Side-chain swaps in a minibinder against a DUF362 domain-containing protein

The target is a DUF362 domain-containing protein from Candidatus Thorarchaeota.

Target sequence: MEYLNLSEELWSKRVCEPEEIRHIVDSRFKSLVNDIMYSMVPSRLYEMRGGTLLSLAKPKLAYGTIGVTMAIKNLFGMIPTPYRGKFHGRNDSLLNDSIMDICKICRSVFNVSGIIEAIFSTPAADELLLKSKIYRDLGFVWGAKSIFELDVLIAIQMGFDIKDVRHLALAAQTFGYLPQKIIEVAKKHPVRL

Starting binder sequence: EHEEIINLKGKNKVYVVVEVLPNGILQYKILFDDDDDDDDEDDVRAVLFQIIQKIIKYILENQ

This is the structural model for those sequences.
């Protein structure tokens, strides 16, 4: 197993030419909103292109208009430091577009799949203070090839309307569809906190 | 459609229900003992690890 420090790769300029990344992203998706992100793909990751990127996440209830974040938002960690904080923007004004931008990059480079675990969770964002407890209110683990469909399923099962989970509503626009069969199943099989 | 797995771990029985949802989404539900709010955390982690390995295998075999 190999460790890669994405921030160190960026700081050392071991990244792909931005036009190369732009070419592959823009062939599939509308151009990034934060186009500086085209310059932030380490060459070492690009060498693995066509492989599987597995997003392992937990459902996290988020403050404000975010709602719940899972496998898609987890890709935000692929943005090197210090830009990760900057792509939130003031009052998270840039966050949803930045989530879509990194998602477009990841989906253009890799086959992106997801696993969501809702067994070992905490009641607050500061899980380091509460690690010793098991919160079994949900007791679920999910896996899927499509992180968009995965996050849509679970968000609806948890009682959210997709239009109120802004990055998922934006993802539906970005990817050009809503997964209707997933929505129907999610409504029939709620998983409430 | 859902499937029931009675025991994924030989020492303490941890029951798991598996469902295959549309578009091949896997949903596992761990069933905890009603009389014990404080199951052995190490046993739960072992079951979770097995579930994660099964999901990874499923994802990679269907790429």
């Amino acid at each position: 197993m190999e460790y890669l420090n994405l921030s160190e790769e960026l700081w050392s300029k071991r990244v792909c030419e931005p036009e190369e990344i732009r070419h592959i992203v823009d062939s599939r998706f509308k151009s990034l909103v934060n186009d500086i992100m085209y310059s932030m793909v380490p060459s070492r990751l690009y060498e693995m292109r066509g492989g599987t990127l597995l997003s392992l996440a937990k459902p996290k209830l988020a403050y404000g208009t975010i709602g719940v974040t899972m496998a898609i938002k987890n890709l935000f960690g692929m943005i090197p430091t210090p830009y990760r904080g900057k792509f939130h923007g003031r009052n998270d004004s840039l966050l949803n577009d930045s989530i879509m931008d990194i998602c477009k990059i990841c989906r253009s480079v890799f086959n992106v799949s997801g696993i969501i675990e809702a067994i070992f969770s905490t009641p607050a964002a500061d899980e380091l203070l509460l690690k010793s407890k098991i919160y079994r209110d949900l007791g679920f683990v999910w896996g899927a090839k499509s992180i968009f469909e995965l996050d849509v399923l679970i968000a609806i099962q948890m009682g959210f309307d997709i239009k109120d989970v802004r990055h998922l509503a934006l993802a539906a626009q970005t990817f050009g569809y809503l997964p209707q069969k997933i929505i129907e199943v999610a409504k029939k099989h709620p998983v409430r906190l | 459609e859902h499937e029931e797995i009675i025991n994924l771990k030989g020492k303490n029985k941890v029951y798991v229900v598996v469902e295959v949802l549309p578009n091949g989404i896997l949903q596992y539900k761990i069933l905890f003992d009603d009389d014990d709010d404080d199951d052995d955390e190490d046993d739960v982690r072992a079951v979770l690890f097995q579930i994660i390995q099964k999901i990874i295998k499923y994802i990679l075999e269907n790429q």

All structures and binding effects described here were computed, and none was measured.

The first step combined p.Val44Met, p.Ile55Leu and p.Ile56Phe in the binder's helix and left predicted affinity about the same. Each new side chain kept its predecessor's target partners: Phe120 for Met44, Ile115 and Gly143 for Leu55, and Leu54 for Phe56. These hydrophobic contacts apparently allowed some variety in shape. The starting design remained the parent sequence.

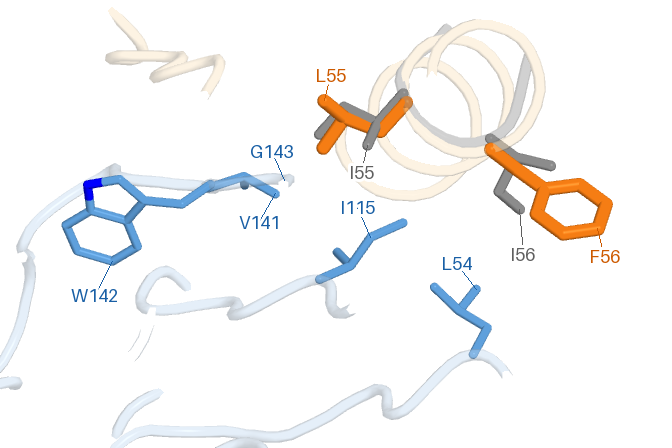
p.Ile55Leu and p.Ile56Phe near target Leu54, Ile115 and Gly143, with old side chains gray, new ones orange and target residues blue. These views use one predicted model apiece and draw its polar contacts as dashes; the text goes by what most predictions agree on, which may be fewer bonds.

Next came p.Asp39Leu and p.Val44Leu, which were expected to enhance affinity. In a binder loop, Asp39 had only grazed target Arg136, whereas Leu39 hydrogen-bonded to it through its backbone. The longer Leu44 reached Arg136 while retaining target Phe120, and binder Lys29 gained a bond to the target's Asp137 backbone. Either swap may have helped settle the binder against this loop, and both entered the parent sequence.

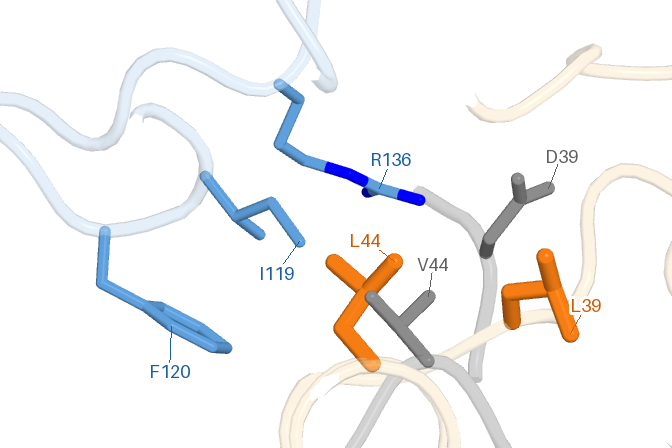
p.Val44Leu and p.Asp39Leu beside target Ile119, Phe120 and Arg136.

With p.Ile30Val, p.Phe32Lys and p.Asp37Ile, predicted affinity hardly moved. Lys32 replaced the phenylalanine's packing on target Arg136 with hydrogen bonds to Arg136 and the Lys133 backbone. Val30 added contact with target Leu138, and position 37 still had no stable partner. Binder Lys29 lost its bonds to the target backbone, perhaps offsetting the gains. The swaps were not kept.

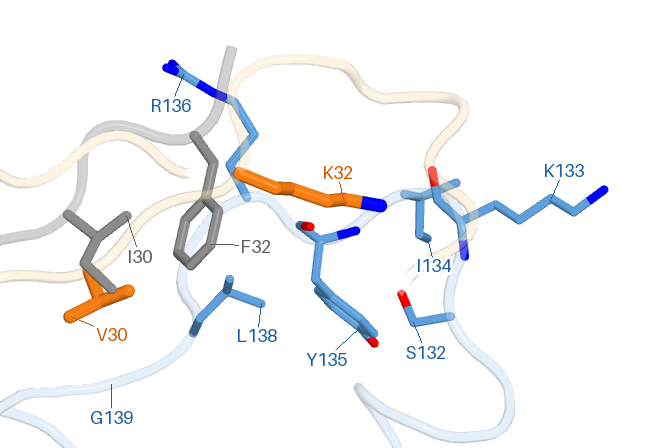
p.Ile30Val and p.Phe32Lys near target Lys133, Arg136 and Leu138.

The combination of p.Ile25Val, p.Leu26Glu and p.Glu41Asp was predicted to be damaging and was dropped. Ile25, on the binder's pairing strand, had nestled among target Ala144, Glu149, Leu150, Leu153 and Ile182, but the shorter valine reached only Ala144. Glu26 preserved the backbone bond to target Gly143, and Asp41 even gained a salt bridge to target Arg136. The underfilled pocket was the likeliest cause.

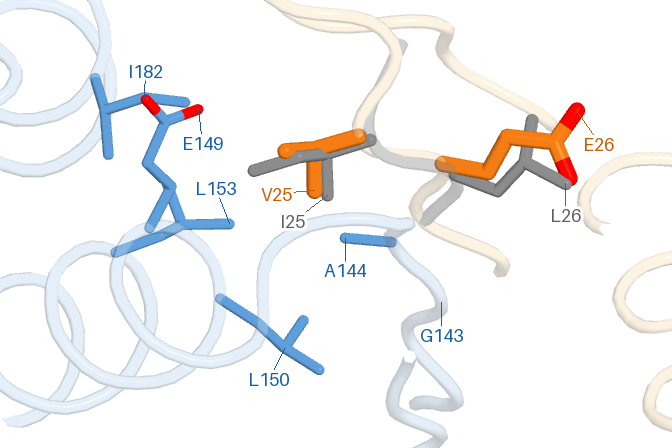
p.Ile25Val and p.Leu26Glu with target Gly143, Ala144, Leu150, Leu153 and Ile182.

Together, p.Leu21Phe and p.Ile30Val were predicted to be tolerated, without advantage. On a binder strand, Phe21 added target His189 to the leucine's contacts with Leu153 and Val185. However, binder Ile25 lost target Leu153, and Val30 no longer reached target Ile119. Packing seemed merely redistributed, and the parent sequence stood.

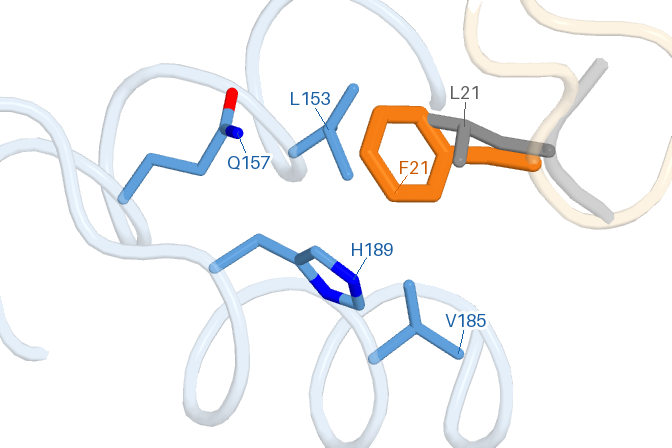
p.Leu21Phe against target Leu153, Val185 and His189.

Predicted affinity decreased sharply with p.Leu39Glu and p.Ile55Trp, and both were discarded. Glu39 lost the backbone bond to target Arg136, and binder Phe32 and Leu44 also let go of that arginine. Trp55 added target Ala144 to the isoleucine's partners, Ile115 and Gly143, but so large a ring may have crowded the helix against the target's sheet. The two effects could not be separated.

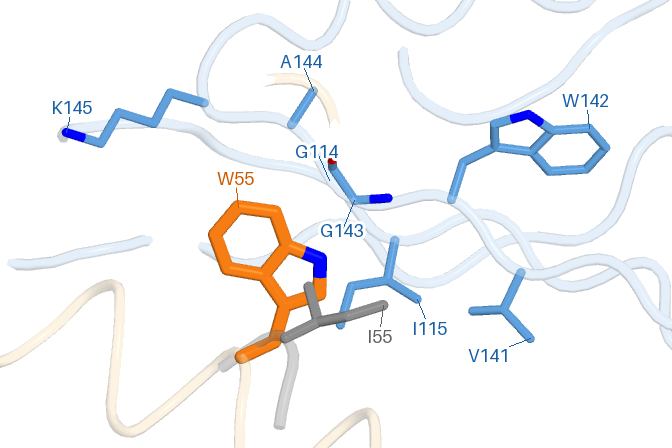
p.Ile55Trp over target Ile115, Gly143 and Ala144.

The swaps p.Leu26Phe and p.Leu48Ile were expected to reduce affinity and were not carried forward. Phe26 made the same backbone bond to target Gly143 as before. In the helix, Ile48 held on to target Glu117, Ile119 and Phe120 but lost Val141, as did binder Tyr28. Isoleucine branches closer to the backbone than leucine, which may have fitted this hydrophobic patch less well.

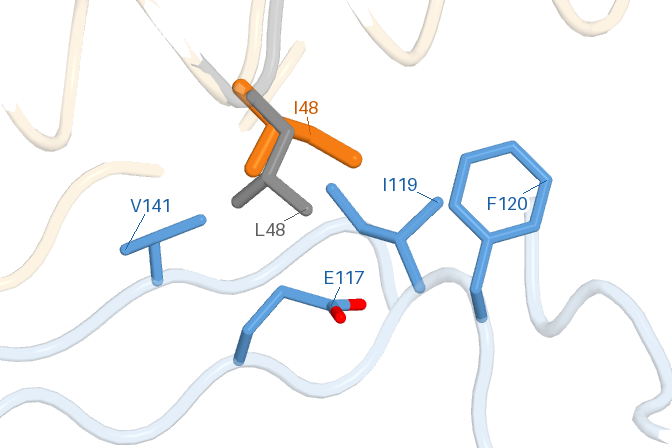
p.Leu48Ile among target Glu117, Ile119, Phe120 and Val141.

Pairing p.Val20Glu with p.Leu21Phe made little difference to predicted affinity. Neither residue at position 20 engaged the target steadily. Phe21 again reached target His189 while binder Ile25 again lost target Leu153, suggesting that the ring traded one contact for another. The parent sequence was unchanged.

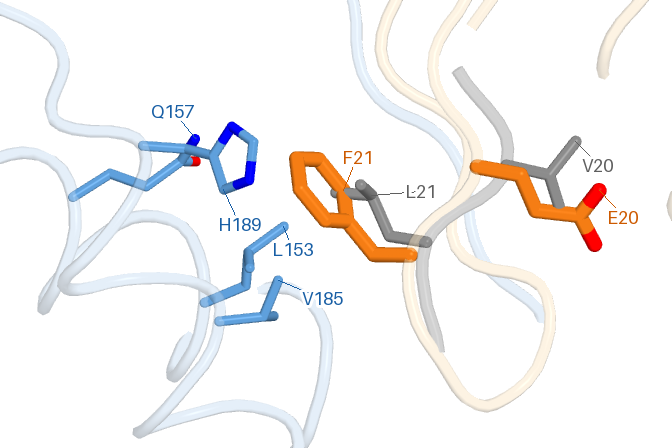
p.Leu21Phe and p.Val20Glu near target Leu153, Val185 and His189.

The following step introduced p.Tyr15Lys, p.Phe32Lys and p.Asp33Ile, and predicted affinity increased. Where Phe32 had simply rested on target Arg136, Lys32 also bonded to it through the backbone, packed on Leu138 and hydrogen-bonded to the Leu130 and Ser132 backbones. A lysine's flexible chain and amine suit a loop with exposed carbonyls. Ile33 added a backbone bond to Arg136, binder Ile30 gained one to Leu138, and position 15 stayed out of contact. Since Lys32 had earlier brought no net gain, its companions may have mattered. All three joined the parent sequence.

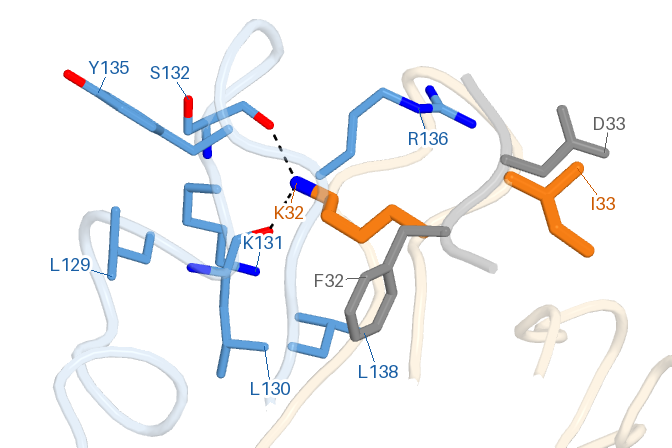
p.Phe32Lys and p.Asp33Ile beside target Leu130, Ser132, Arg136 and Leu138.

Combining p.Leu31Gln, p.Lys32Phe and p.Leu39Asp lowered predicted affinity, so none was retained. Phe32 lost the lysine's hydrogen bonds and only skimmed the target loop. Gln31 gave up the leucine's packing on target Asp137, and Asp39 lacked the backbone bond that Leu39 had by then formed with target Lys131. This broad loosening at the loop probably explained the decline.

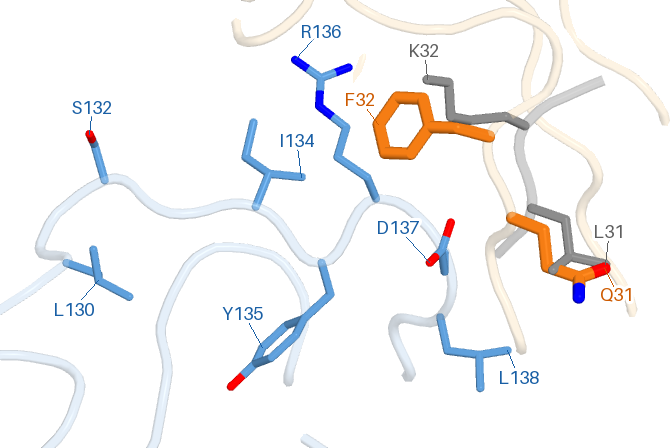
p.Lys32Phe and p.Leu31Gln near target Leu130, Ser132, Arg136 and Asp137.

The set p.Leu31Ala, p.Arg45Asn and p.Leu60Met was predicted to be neutral and was left behind. At the end of the binder's strand, Ala31 largely lost target Asp137. In the helix, Asn45 and Met60 kept their respective target partners, Phe120 and Thr52. A few nearby loop contacts also disappeared, evidently at little net cost.

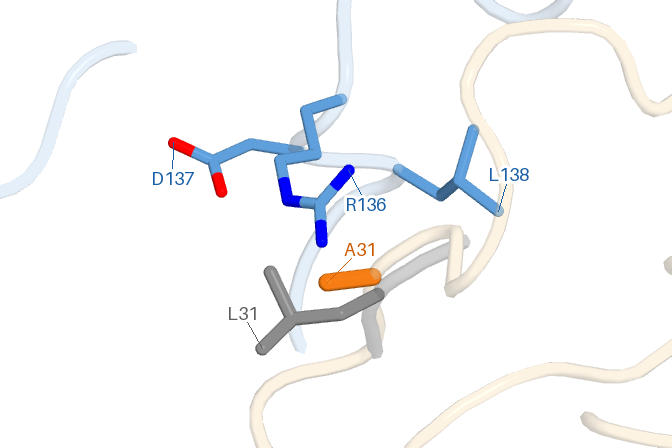
p.Leu31Ala next to target Arg136, Asp137 and Leu138.

Predicted affinity also held level with p.Leu31Phe and p.Arg45Asn. Phe31 only brushed target Asp137, where leucine had packed, and Asn45 again stood in for arginine against target Phe120. Neither the packing at 31 nor the charge at 45 appeared essential. The parent sequence stayed in place.

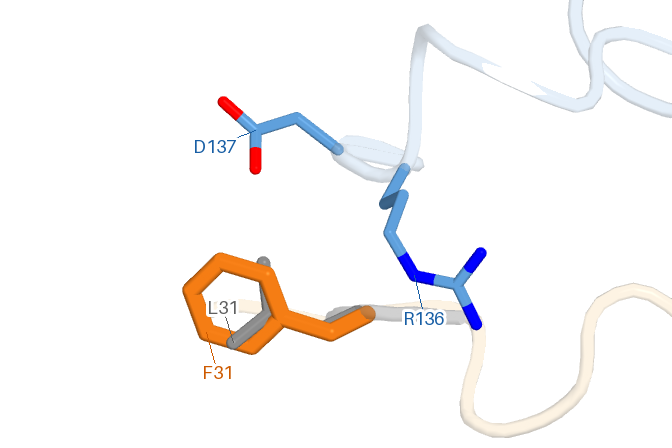
p.Leu31Phe next to target Arg136 and Asp137.

A step with p.Ile25Leu, p.Tyr28Trp and p.Asp37Thr was predicted to be tolerated, though it did not displace the parent sequence. Leu25 retained all the isoleucine's target partners except Leu150, far more than valine had, consistent with size mattering in this pocket. Trp28 preserved the tyrosine's packing and backbone bond with target Val141, and Thr37 made only glancing contact with target Ser132.

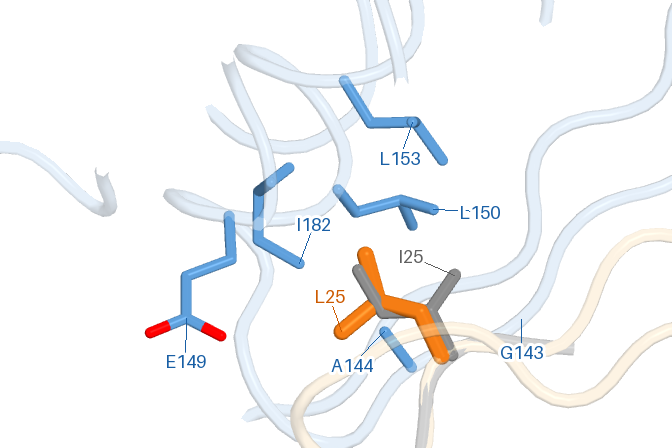
p.Ile25Leu among target Ala144, Glu149, Leu150, Leu153 and Ile182.

Making p.Lys32Phe alongside p.Glu41Asp was expected to reduce affinity, and the pair was set aside. Asp41 packed on target Phe120 as glutamate had. Phe32, however, kept no lasting target contact, and binder Ile30 lost target Leu138 and Phe140. This pointed to the missing lysine, although Asp41 had also appeared in an earlier unfavorable step.

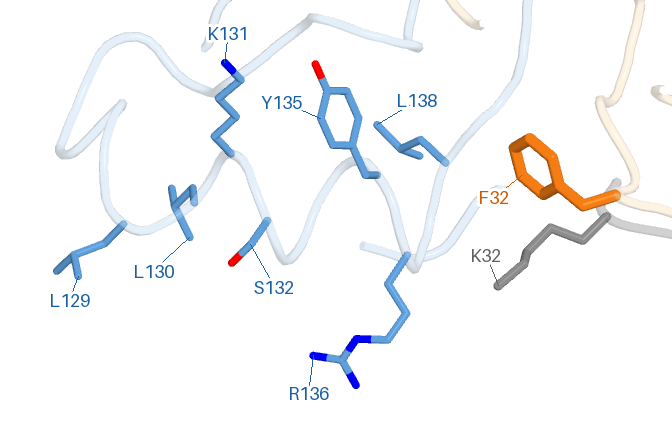
p.Lys32Phe beside target Leu130, Ser132, Arg136 and Leu138.

Predicted affinity fell with p.Pro22Val, p.Lys32Tyr and p.Leu48Tyr, which were not adopted. Tyr32 kept a backbone bond to target Arg136 and touched Pro123, but lost the bonds to Leu130 and Ser132. Tyr48 lost target Phe120. Val22 added target Ile182, while binder Ile25 lost it. Any of these disturbances could have contributed.

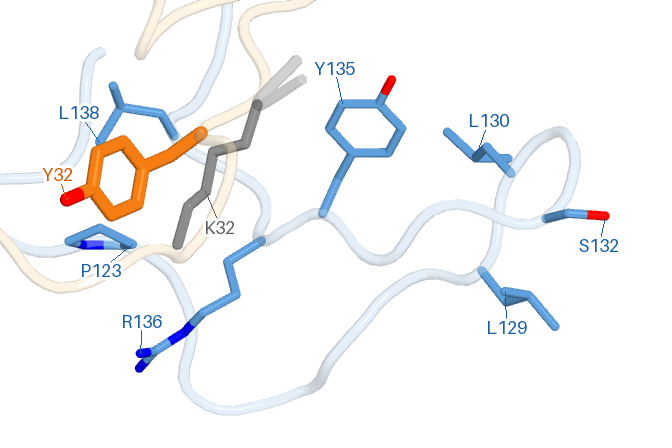
p.Lys32Tyr near target Pro123, Leu130, Ser132 and Arg136.

The pair p.Ile30Val and p.Lys32Leu was predicted to be damaging and was not kept. Val30 maintained the strand pairing but lost target Phe140. Leu32 still packed on target Arg136 and Leu138, yet had no amine to offer the Leu130 and Ser132 backbones. Because Val30 had featured in neutral steps, losing the lysine was the more plausible cause.

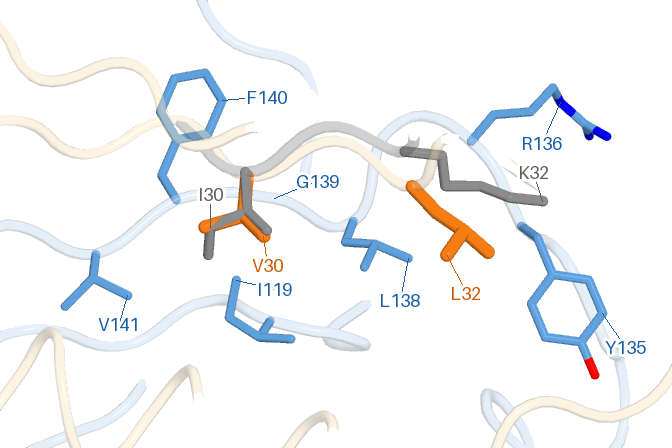
p.Ile30Val and p.Lys32Leu with target Ile119, Arg136, Leu138 and Phe140.

The best design overall carried p.Tyr15Lys, p.Phe32Lys, p.Asp33Ile, p.Asp39Leu and p.Val44Leu. Its interface was modelled with confidence, and its predicted affinity was much higher than that of the starting design.

Final binder sequence: EHEEIINLKGKNKVKVVVEVLPNGILQYKILKIDDDDDLDEDDLRAVLFQIIQKIIKYILENQ

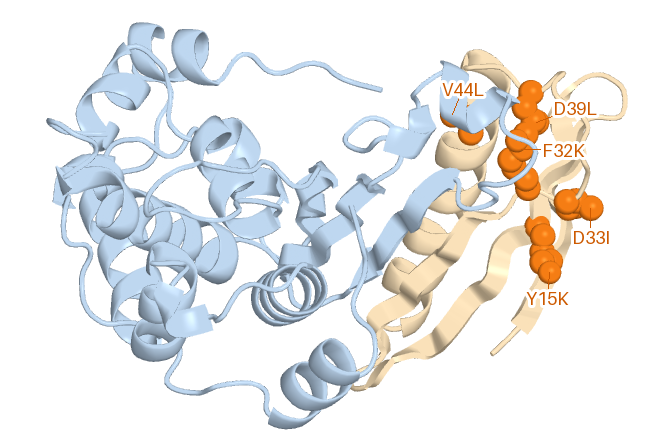
The final complex, with the target pale blue, the binder pale orange and side chains that differ from the start as orange spheres.

For this target, the predictions favored a binder strand whose residues 26, 28 and 30 paired through their backbones with target Gly143, Val141, Gly139 and Leu138. Beside it, binder position 25 suited isoleucine or leucine in the pocket by target Leu153 and Ile182. The binder's helix did best with medium-sized aliphatic side chains: leucines at 44 and 48 near target Ile119 and Phe120, and isoleucine or leucine at 55 against target Ile115. At the target loop from Leu130 to Leu138, the favored binder had lysine at 32 to bond to the backbone, accompanied by Ile33 and Leu39.

Binder positions 21, 31, 37 and 45 appeared more forgiving. The predictions argued against replacing Lys32 or Leu48, shrinking position 25, placing tryptophan at 55, or using an acidic residue at 39 or aspartate at 41, though each of these was tested only in combination with other swaps.